# Minibinder variants against a hemerythrin-like cation-binding protein

The target was a hemerythrin-like cation-binding protein from Actinomycetes.

Target sequence: MSPADVATARRLYAQHESIRPLVEQVRAVADALTRPDPRVEPVRTLLGQLRRELLPHEHAEEADLVPILNRTLGGADATGAISRTHAEIEQYVVRLGRALDAITTTENLADLQRLLYGLYAILRLHNAQEEEAAFSLVPGPAP

Starting binder sequence: SNLARFFRKFLAGESLSELVSSQRLLVEEAAEGNADEFRDAVREALREAGEDLEEAKQFIKFAMRYFFVPELPSPRKGREYLRVVEEVVAEF

The predicted pose of the binder on its target:
């Protein structure tokens, strides 16, 4: 792996770590919808953050990190799952926006709950896949 | 099965890093395994989910569809596992 590839992987990994609170906020917002007086506004705020912060990072990973992993790992076996989850993350954010646009009252929140829990599950698995792959590229002690 | 036991550990709050690092072994086991035994184990895990039931349902569906099944050598066996997951999830 070239020094430039190491620097790119380290930068993207650091960006990934900075997004971790947003990933946990997905779960927190989903949990809040199960309470007796659910509110839609926190979901709208979260969606804005996902569009501004999460999606650009996922696009940068697909553009810059995946090619590095393909060169380093000698094939697409590990990166196939990563690329598939990038596509699904984007689709979940699209579906979340559509579900929010369709809501005329607060009474039909089951679709939002399902999408938020699904997105959280996708993000947890996706992040673990990248951390496992990127850990093998970046010199240093394991935690 | 080890996949169902692993999903149960996930529900108990254990780290996902074990799942990621053992993917090949779990895929190889699923390729040799019996979907009926998997069905029973998933059902048991969902019965034990409690307040985490909705997260558990979504995680199992996603992990099977996007993490395990695409790595199986038999597309027919992959479809069988996905059908089983959908049927069991629908029970809850």
């Amino acid at each position: 792996m070239s020094p430039a590839d190491v620097a790119t992987a380290r930068r993207l990994y650091a960006q990934h770590e900075s997004i971790r609170p947003l990933v946990e906020q997905v779960r927190a917002v989903a949990d809040a919808l199960t309470r007796p007086d659910p509110r839609v506004e926190p979901v709208r705020t979260l969606l804005g953050q996902l569009r501004r912060e999460l999606l650009p990072h996922e696009h940068a990973e697909e553009a810059d990190l995946v090619p590095i992993l393909n060169r380093t790992l000698g094939g697409a076996d590990a990166t196939g799952a990563i690329s598939r989850t990038h596509a699904e993350i984007e689709q979940y954010v699209v579906r979340l926006g559509r579900a929010l646009d369709a809501i005329t009252t607060t009474e039909n929140l089951a679709d939002l709950q399902r999408l938020l829990y699904g997105l959280y599950a996708i993000l947890r698995l996706h992040n673990a896949q990248e951390e496992e792959a990127a850990f093998s590229l970046v010199p240093g002690p394991a935690p | 099965s080890n996949l169902a036991r692993f999903f149960r550990k996930f529900l108990a709050g254990e780290s996902l890093s074990e799942l990621v690092s053992s993917q090949r072994l779990l895929v190889e086991e699923a390729a040799e395994g019996n979907a009926d035994e998997f069905r029973d184990a998933v059902r048991e895990a969902l019965r034990e989910a409690g307040e985490d039931l909705e997260e558990a349902k979504q995680f199992i569906k996603f992990a099977m569809r996007y993490f395990f099944v695409p790595e199986l050598p038999s597309p027919r066996k992959g479809r069988e596992y996905l059908r089983v997951v959908e049927e069991v999830v629908a029970e809850f």

All structures and binding effects here were model predictions, so experiments might show something different.

## The arginine contacts and their surroundings

The first mutant combined Glu55Asp and Glu71Asn in binder helix 4. Glu55 had formed salt bridges with target Arg27 and Arg124 and rested against target Tyr120, while Glu71 had paired with target Arg84. Against the running best, at this point the starting design, predicted binding was far weaker. No reliable pose emerged. Shortening one acidic side chain and neutralizing the other may have disrupted the arginine pairings, though their effects could not be separated.

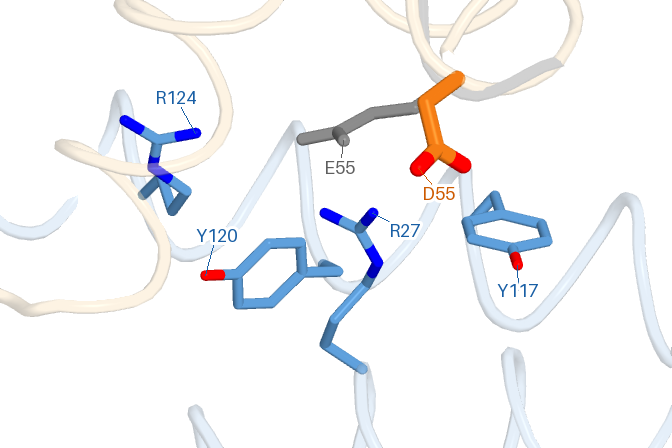
Glu55Asp laid onto the earlier design's pose, with the old side chain gray, the new one orange and target Arg27, Tyr117, Tyr120 and Arg124 blue. Throughout, dashed lines are the polar contacts of just the one model drawn; the text follows the consensus of the predictions, so the two can differ.

Asp52Glu changed a binder loop residue that had formed a salt bridge with target Arg27, and Pro70Asp changed a helix 4 residue that had leaned on target Arg84. Taking on both was predicted to cost the binder some binding. The mutant could not be placed with confidence, leaving the cause unclear. Offering acidic side chains to these arginines was evidently not enough.

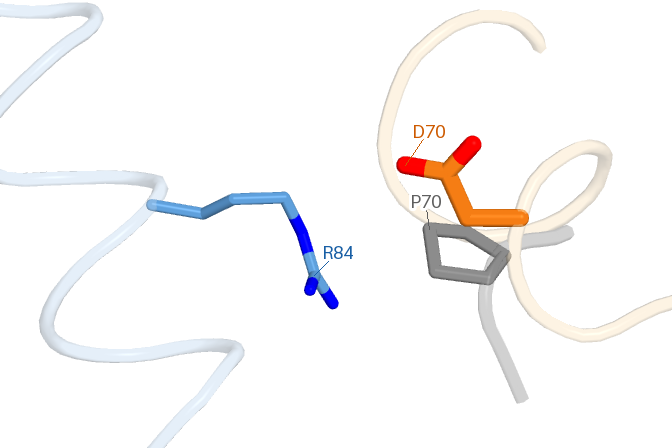
Pro70Asp, shown with target Arg84.

Phe10Trp in binder helix 1 came with Val20Glu in helix 2. Phe10 had touched target Arg124, and Val20 had sat against target Ala128, Gln129 and Glu132. For modelled binding to the target, the pair was very harmful. There was no dependable pose to inspect, but target Glu132 might have repelled the new glutamate, or the larger tryptophan ring might have fitted poorly.

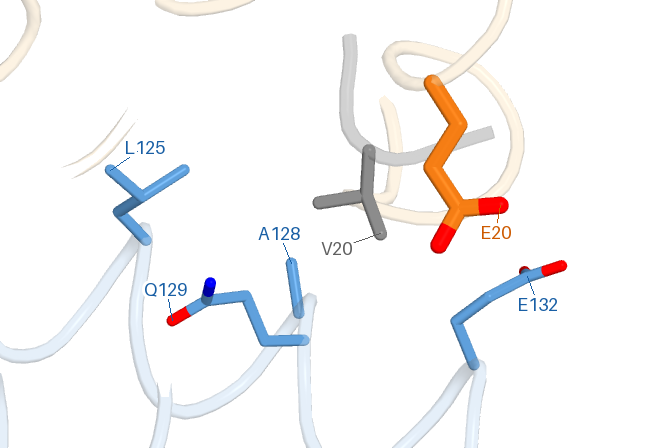
Val20Glu laid onto the earlier design's pose, with target Leu125, Ala128, Gln129 and Glu132.

Lys61Arg and Val69Ile altered two residues of binder helix 4 that had no lasting contact with the target. Compared with the running best, the mutant was computed to bind far more weakly. Its pose was uncertain, and the contacts did not explain why such conservative mutations cost so much.

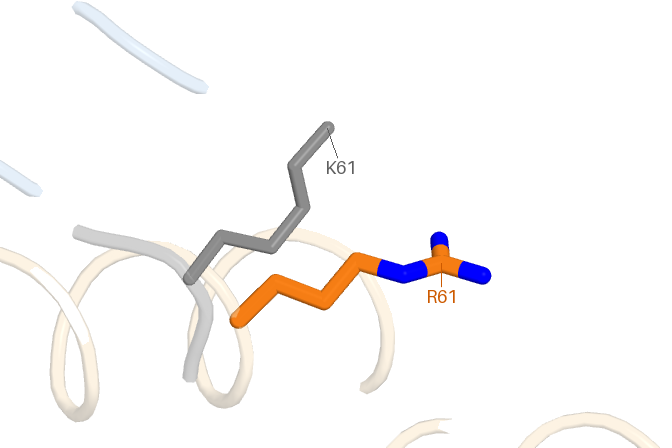
Lys61Arg, with no target residue close enough to be drawn.

## Binder helices 2 and 3

Leu16Ser in binder helix 2 was paired with Asp52His in the loop. Leu16 had lain against target Arg124, and Asp52 had held its salt bridge to target Arg27. With both mutations, the predicted result was a large improvement in binding, and this mutant became the running best.

The binder shifted on the target. Ser16 met target Ala128 and Glu131 and hydrogen-bonded to the latter, while His52 only grazed target Arg27. Binder Phe6 gained contact with target Leu125, and binder Phe10 with target Tyr120 and Ala121. In exchange, binder Val20 left target Gln129, and binder Glu55 lost target Tyr120 and its salt bridge to Arg124. A small polar residue at 16 and a looser tie at 52 may have let the helix 1 rings settle onto nonpolar surface, but neither mutation could be credited alone.

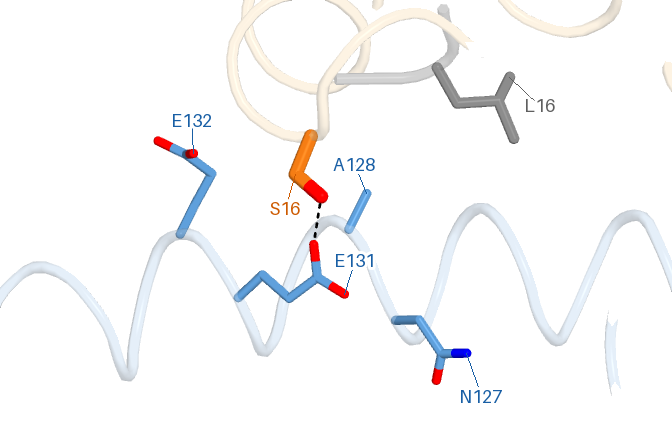
Leu16Ser, with the old binder laid onto the new pose beside target Asn127, Ala128, Glu131 and Glu132.

Asp36Glu lengthened a side chain in binder helix 3 that made no regular target contact. For predicted binding, it was inconsequential, and it was not kept. Glu36 also stayed off the target, which probably explained the tolerance, although binder Phe67 lost touch with target Thr85.

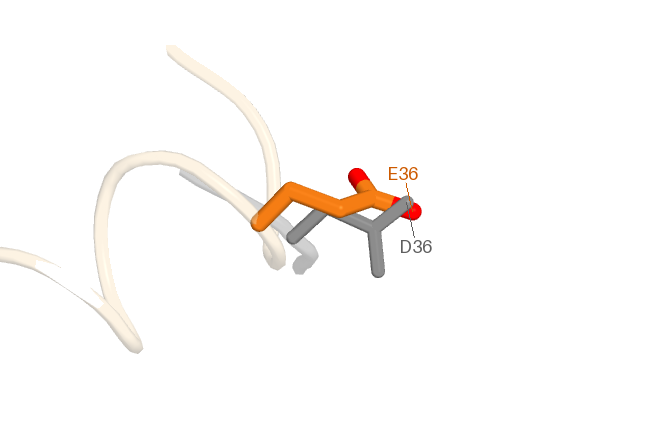
Asp36Glu, with no target residue near enough to be shown.

## Binder helix 4 and the aromatic contacts

Gln58Asp replaced a binder helix 4 residue that had rested on target Arg114 and Tyr117. Relative to the running best, expected binding was far weaker. Asp58 formed a salt bridge with target Arg114 but no longer reached Tyr117, and binder Phe59 lost target Leu125. The new charge pair apparently could not make up for the packing that the longer, neutral glutamine had supported.

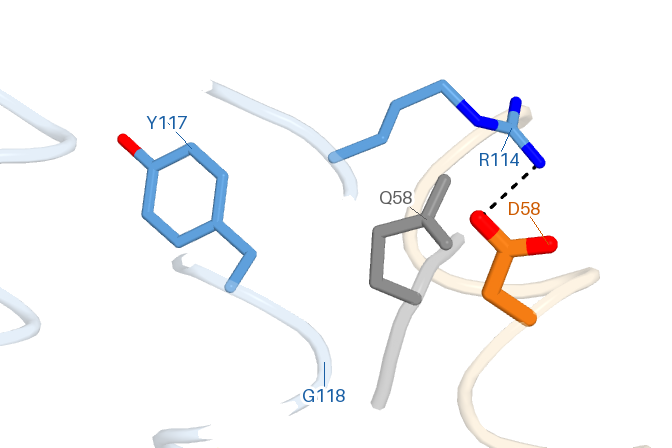
Gln58Asp, shown with target Arg114, Tyr117 and Gly118.

Gln58Glu changed the same contact with target Arg114 and Tyr117, together with Glu48Ala at a binder helix 3 position with no stable target contact. Adopting the pair led to a predicted loss of binding. Glu58 kept both partners and binder Gln23 gained a hydrogen bond to target Gln129, but binder Tyr66 and Phe67 both lost target Ile122. The two acidic replacements suggested that position 58 preferred a neutral amide, although Glu48Ala might have contributed here.

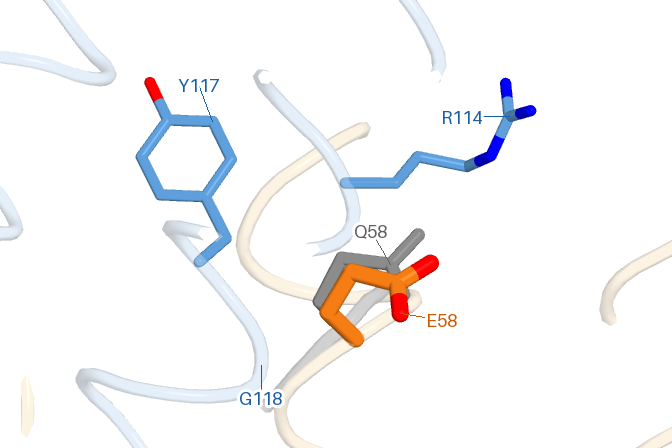
Gln58Glu, shown with target Arg114, Tyr117 and Gly118.

The next mutant carried Ser16Asn and Phe67Tyr. Binder Ser16 had touched target Ala128 and hydrogen-bonded to Glu131, while binder Phe67 had nestled among target Thr85, Ile122, Leu125, His126 and Gln129. For computed binding, the combination was highly detrimental. Asn16 preserved the serine's contacts. Tyr67 hydrogen-bonded to target Thr85 and the backbone of His126, but both it and binder Tyr66 lost target Ile122. The added hydroxyl may have pulled the ring out of its hydrophobic seat, though a cost from the larger Asn16 could not be excluded.

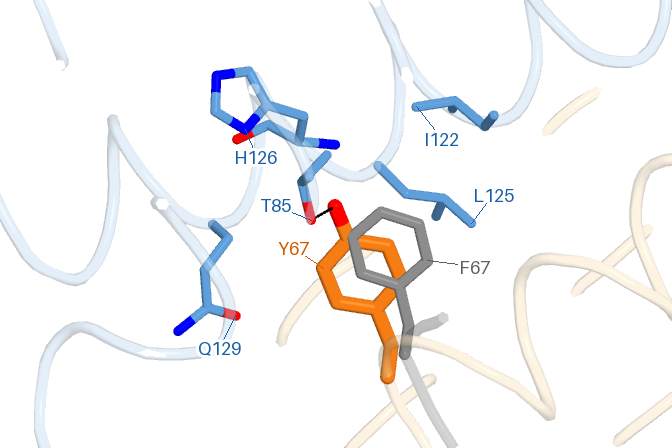
Phe67Tyr among target Thr85, Ile122, Leu125, His126 and Gln129.

Phe10Asp and Tyr66Asn exchanged two binder rings for short polar side chains. Phe10 had covered target Tyr120, Ala121 and Arg124, with a backbone hydrogen bond to the arginine. Tyr66 had touched target Ile122 and hydrogen-bonded to target Glu88. Beside the running best, the mutant was predicted to bind far more weakly. No trustworthy pose was found, but the loss of broad aromatic packing was a plausible cause.

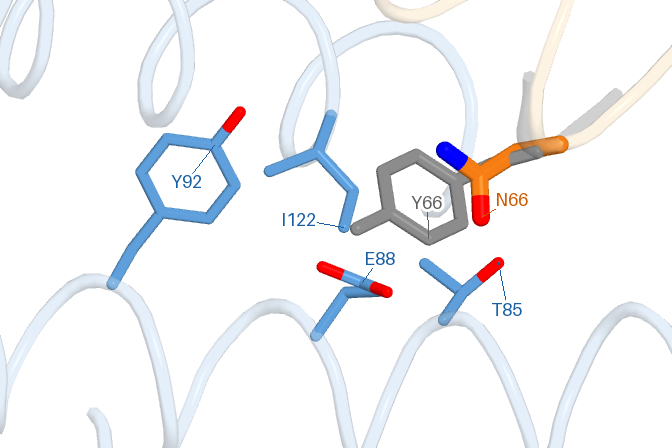
Tyr66Asn, shown with target Thr85, Glu88, Tyr92 and Ile122.

## Around target Tyr117 and Gly118

Glu54Tyr changed a binder helix 4 residue that had lain against target Tyr117. With this mutation, the modelled result was a loss of binding. Tyr54 spread across target Gln113, Arg114 and Tyr117, so it touched more of the target, and the contacts did not account for the decline.

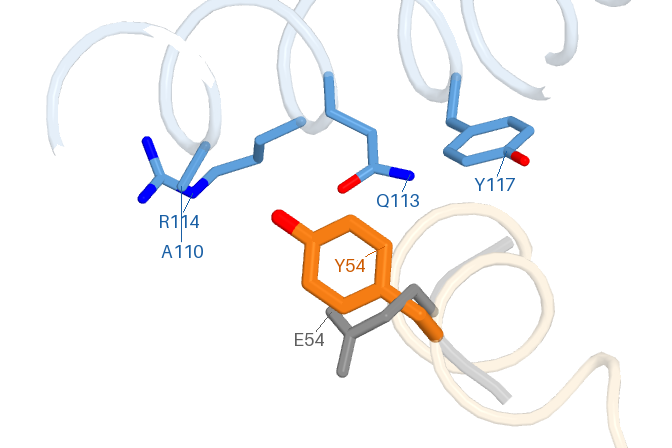
Glu54Tyr, shown with target Ala110, Gln113, Arg114 and Tyr117.

Glu54Met and Pro70Ser altered the binder's contacts with target Tyr117 and Arg84, respectively. For predicted binding, the pair made little difference and was not carried forward. Met54 reached the same target residues as the tyrosine had, Ser70 only brushed target Arg84, and binder Tyr66 lost target Ile122. Wider contact at 54 again brought no evident gain, although the two mutations could have offset each other.

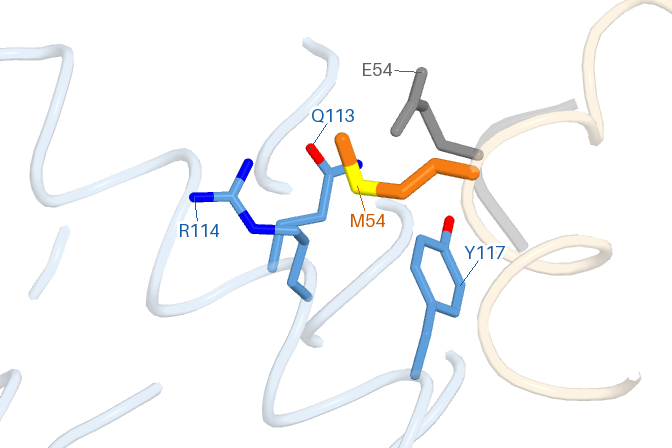
Glu54Met, shown with target Gln113, Arg114 and Tyr117.

Phe62Val replaced a ring in binder helix 4 that had touched target Tyr92, Gly118 and Ile122. Against the running best, predicted binding was stronger, and the mutation was carried forward. Val62 gave up target Tyr92, kept Gly118 and Ile122, and added Ala121. A compact, branched side chain probably fitted the shallow surface formed by the glycine and alanine more closely than the ring had.

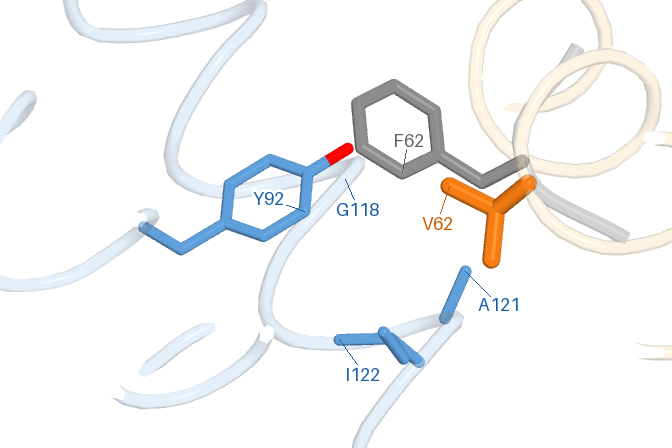
Phe62Val, shown with target Tyr92, Gly118, Ala121 and Ile122.

## Along the target helix from Tyr117 to Glu132

Gly13Glu and Glu14Pro changed neighboring binder loop residues, each of which had only skimmed target Arg124. Taking on both left expected binding about the same, and neither was kept. Glu13 came near the like charge of target Glu24, and Pro14 remained at the fringe of target Arg124. Binder Leu19 took over from Phe6 against target Leu125. The loop's side chains seemed to contribute little to the interface.

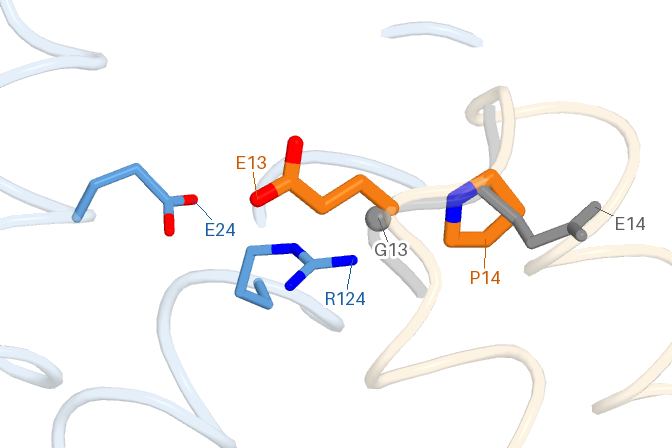
Gly13Glu and Glu14Pro, shown with target Glu24 and Arg124.

Gln23Asn in binder helix 2 came with Glu55Trp in helix 4. Gln23 had made glancing contact with target Gln129. Glu55 had touched target Tyr117 and formed a salt bridge with target Arg27, close to the like charge of target Asp31. For modelled binding, the pair was harmful. Asn23 had no lasting contact, while Trp55 lay across target Arg27, Tyr117, Tyr120 and Ala121. Binder Phe10 moved from the last two to target Leu125, which binder Phe6 lost. Although binder Glu54 and Phe59 gained contacts, losing the salt bridge and displacing Phe10 may have mattered more, and Gln23Asn could have played a part.

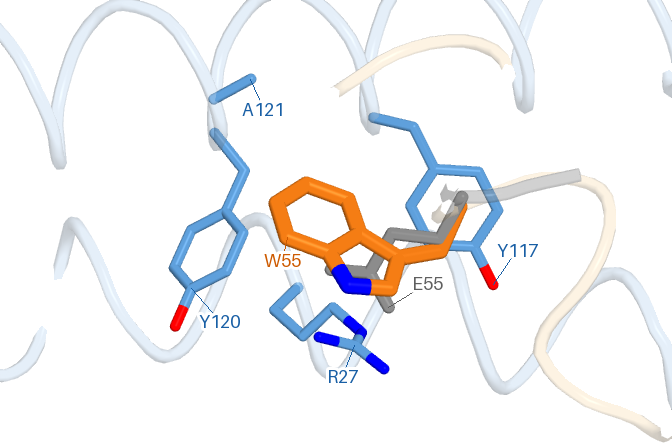
Glu55Trp, shown with target Arg27, Tyr117, Tyr120 and Ala121.

Val62Trp changed the binder residue seated on target Gly118, Ala121 and Ile122. Compared with the running best, computed binding was weaker. Trp62 hydrogen-bonded to target Tyr92 and kept Gly118 and Ile122, and binder Glu54 gained target Tyr117. Like phenylalanine, however, tryptophan missed target Ala121, supporting the inference that a compact fit mattered more here than reach.

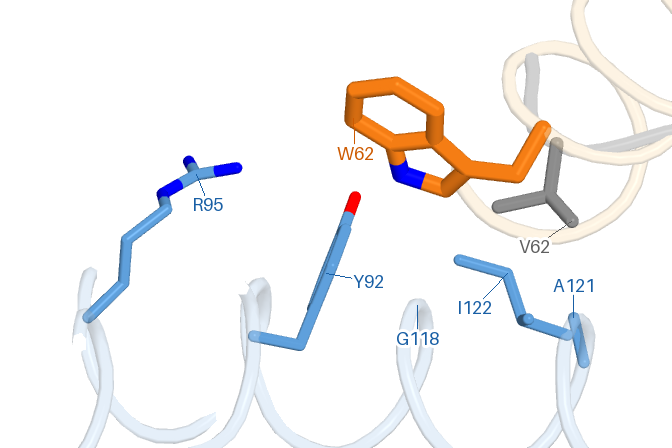
Val62Trp, shown with target Tyr92, Arg95, Gly118, Ala121 and Ile122.

Val20Ile enlarged a binder helix 2 residue that had rested on target Ala128 and Glu132. With this mutation, the predicted result was essentially no change in binding, so valine stayed. Ile20 kept both partners and added target Gln129. There appeared to be room for the extra carbon, but little to gain from placing it beside a polar residue.

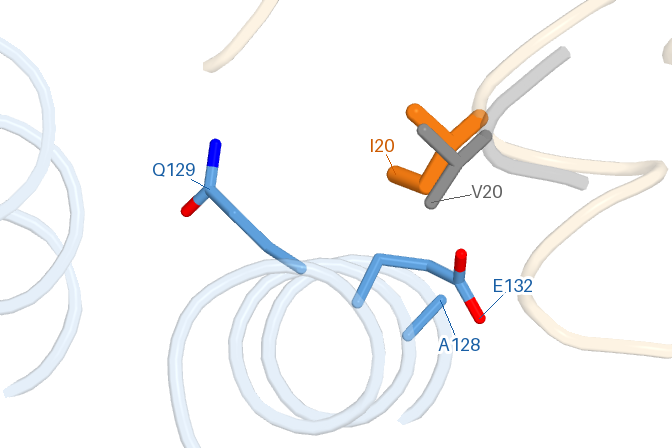
Val20Ile, shown with target Ala128, Gln129 and Glu132.

## The whole interface

The best design overall carried Leu16Ser, Asp52His and Phe62Val. It was predicted to bind far better than the starting design, and its interface was modelled with confidence.

Final binder sequence: SNLARFFRKFLAGESSSELVSSQRLLVEEAAEGNADEFRDAVREALREAGEHLEEAKQFIKVAMRYFFVPELPSPRKGREYLRVVEEVVAEF

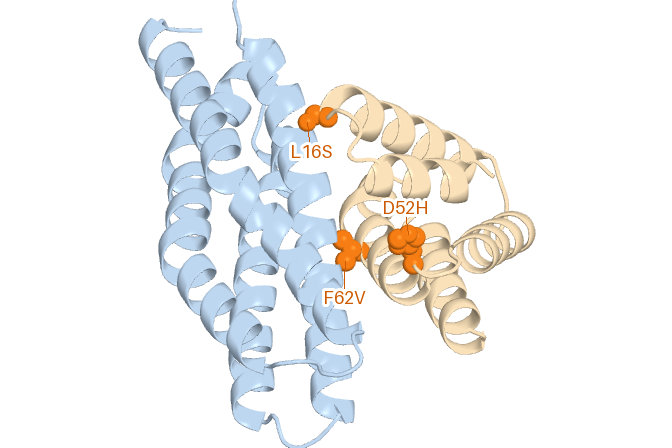
The final complex, with the target pale blue, the binder pale orange and the side chains that differ from the start as orange spheres.

The predictions favored hydrophobic packing over the target surface from Gly118 to Leu125, supplied by binder Phe6, Phe10, Phe59, Tyr66 and Phe67 together with a compact valine at 62. Near target Ala128, Glu131 and Glu132, they favored a design with a small hydrogen-bonding serine at binder position 16 and valine or isoleucine at 20, supported by binder Leu19 and a backbone hydrogen bond from Ser17. The preferred edges had neutral binder Gln58 on target Arg114 and Tyr117, acidic binder Glu55 paired with target Arg27, binder Tyr66 hydrogen-bonded to target Glu88, and binder Pro70 against target Arg84.

The clearest things to avoid in the binder were aspartate at 58, tyrosine at 54 and large rings at 62. Paired mutations also argued, less directly, against glutamate at 20 or 58, tyrosine at 67, aspartate or tryptophan at 55, and short polar residues at 10 and 66. An added salt bridge or hydrogen bond generally did not improve predicted binding when it came at the expense of existing packing in the middle of the interface.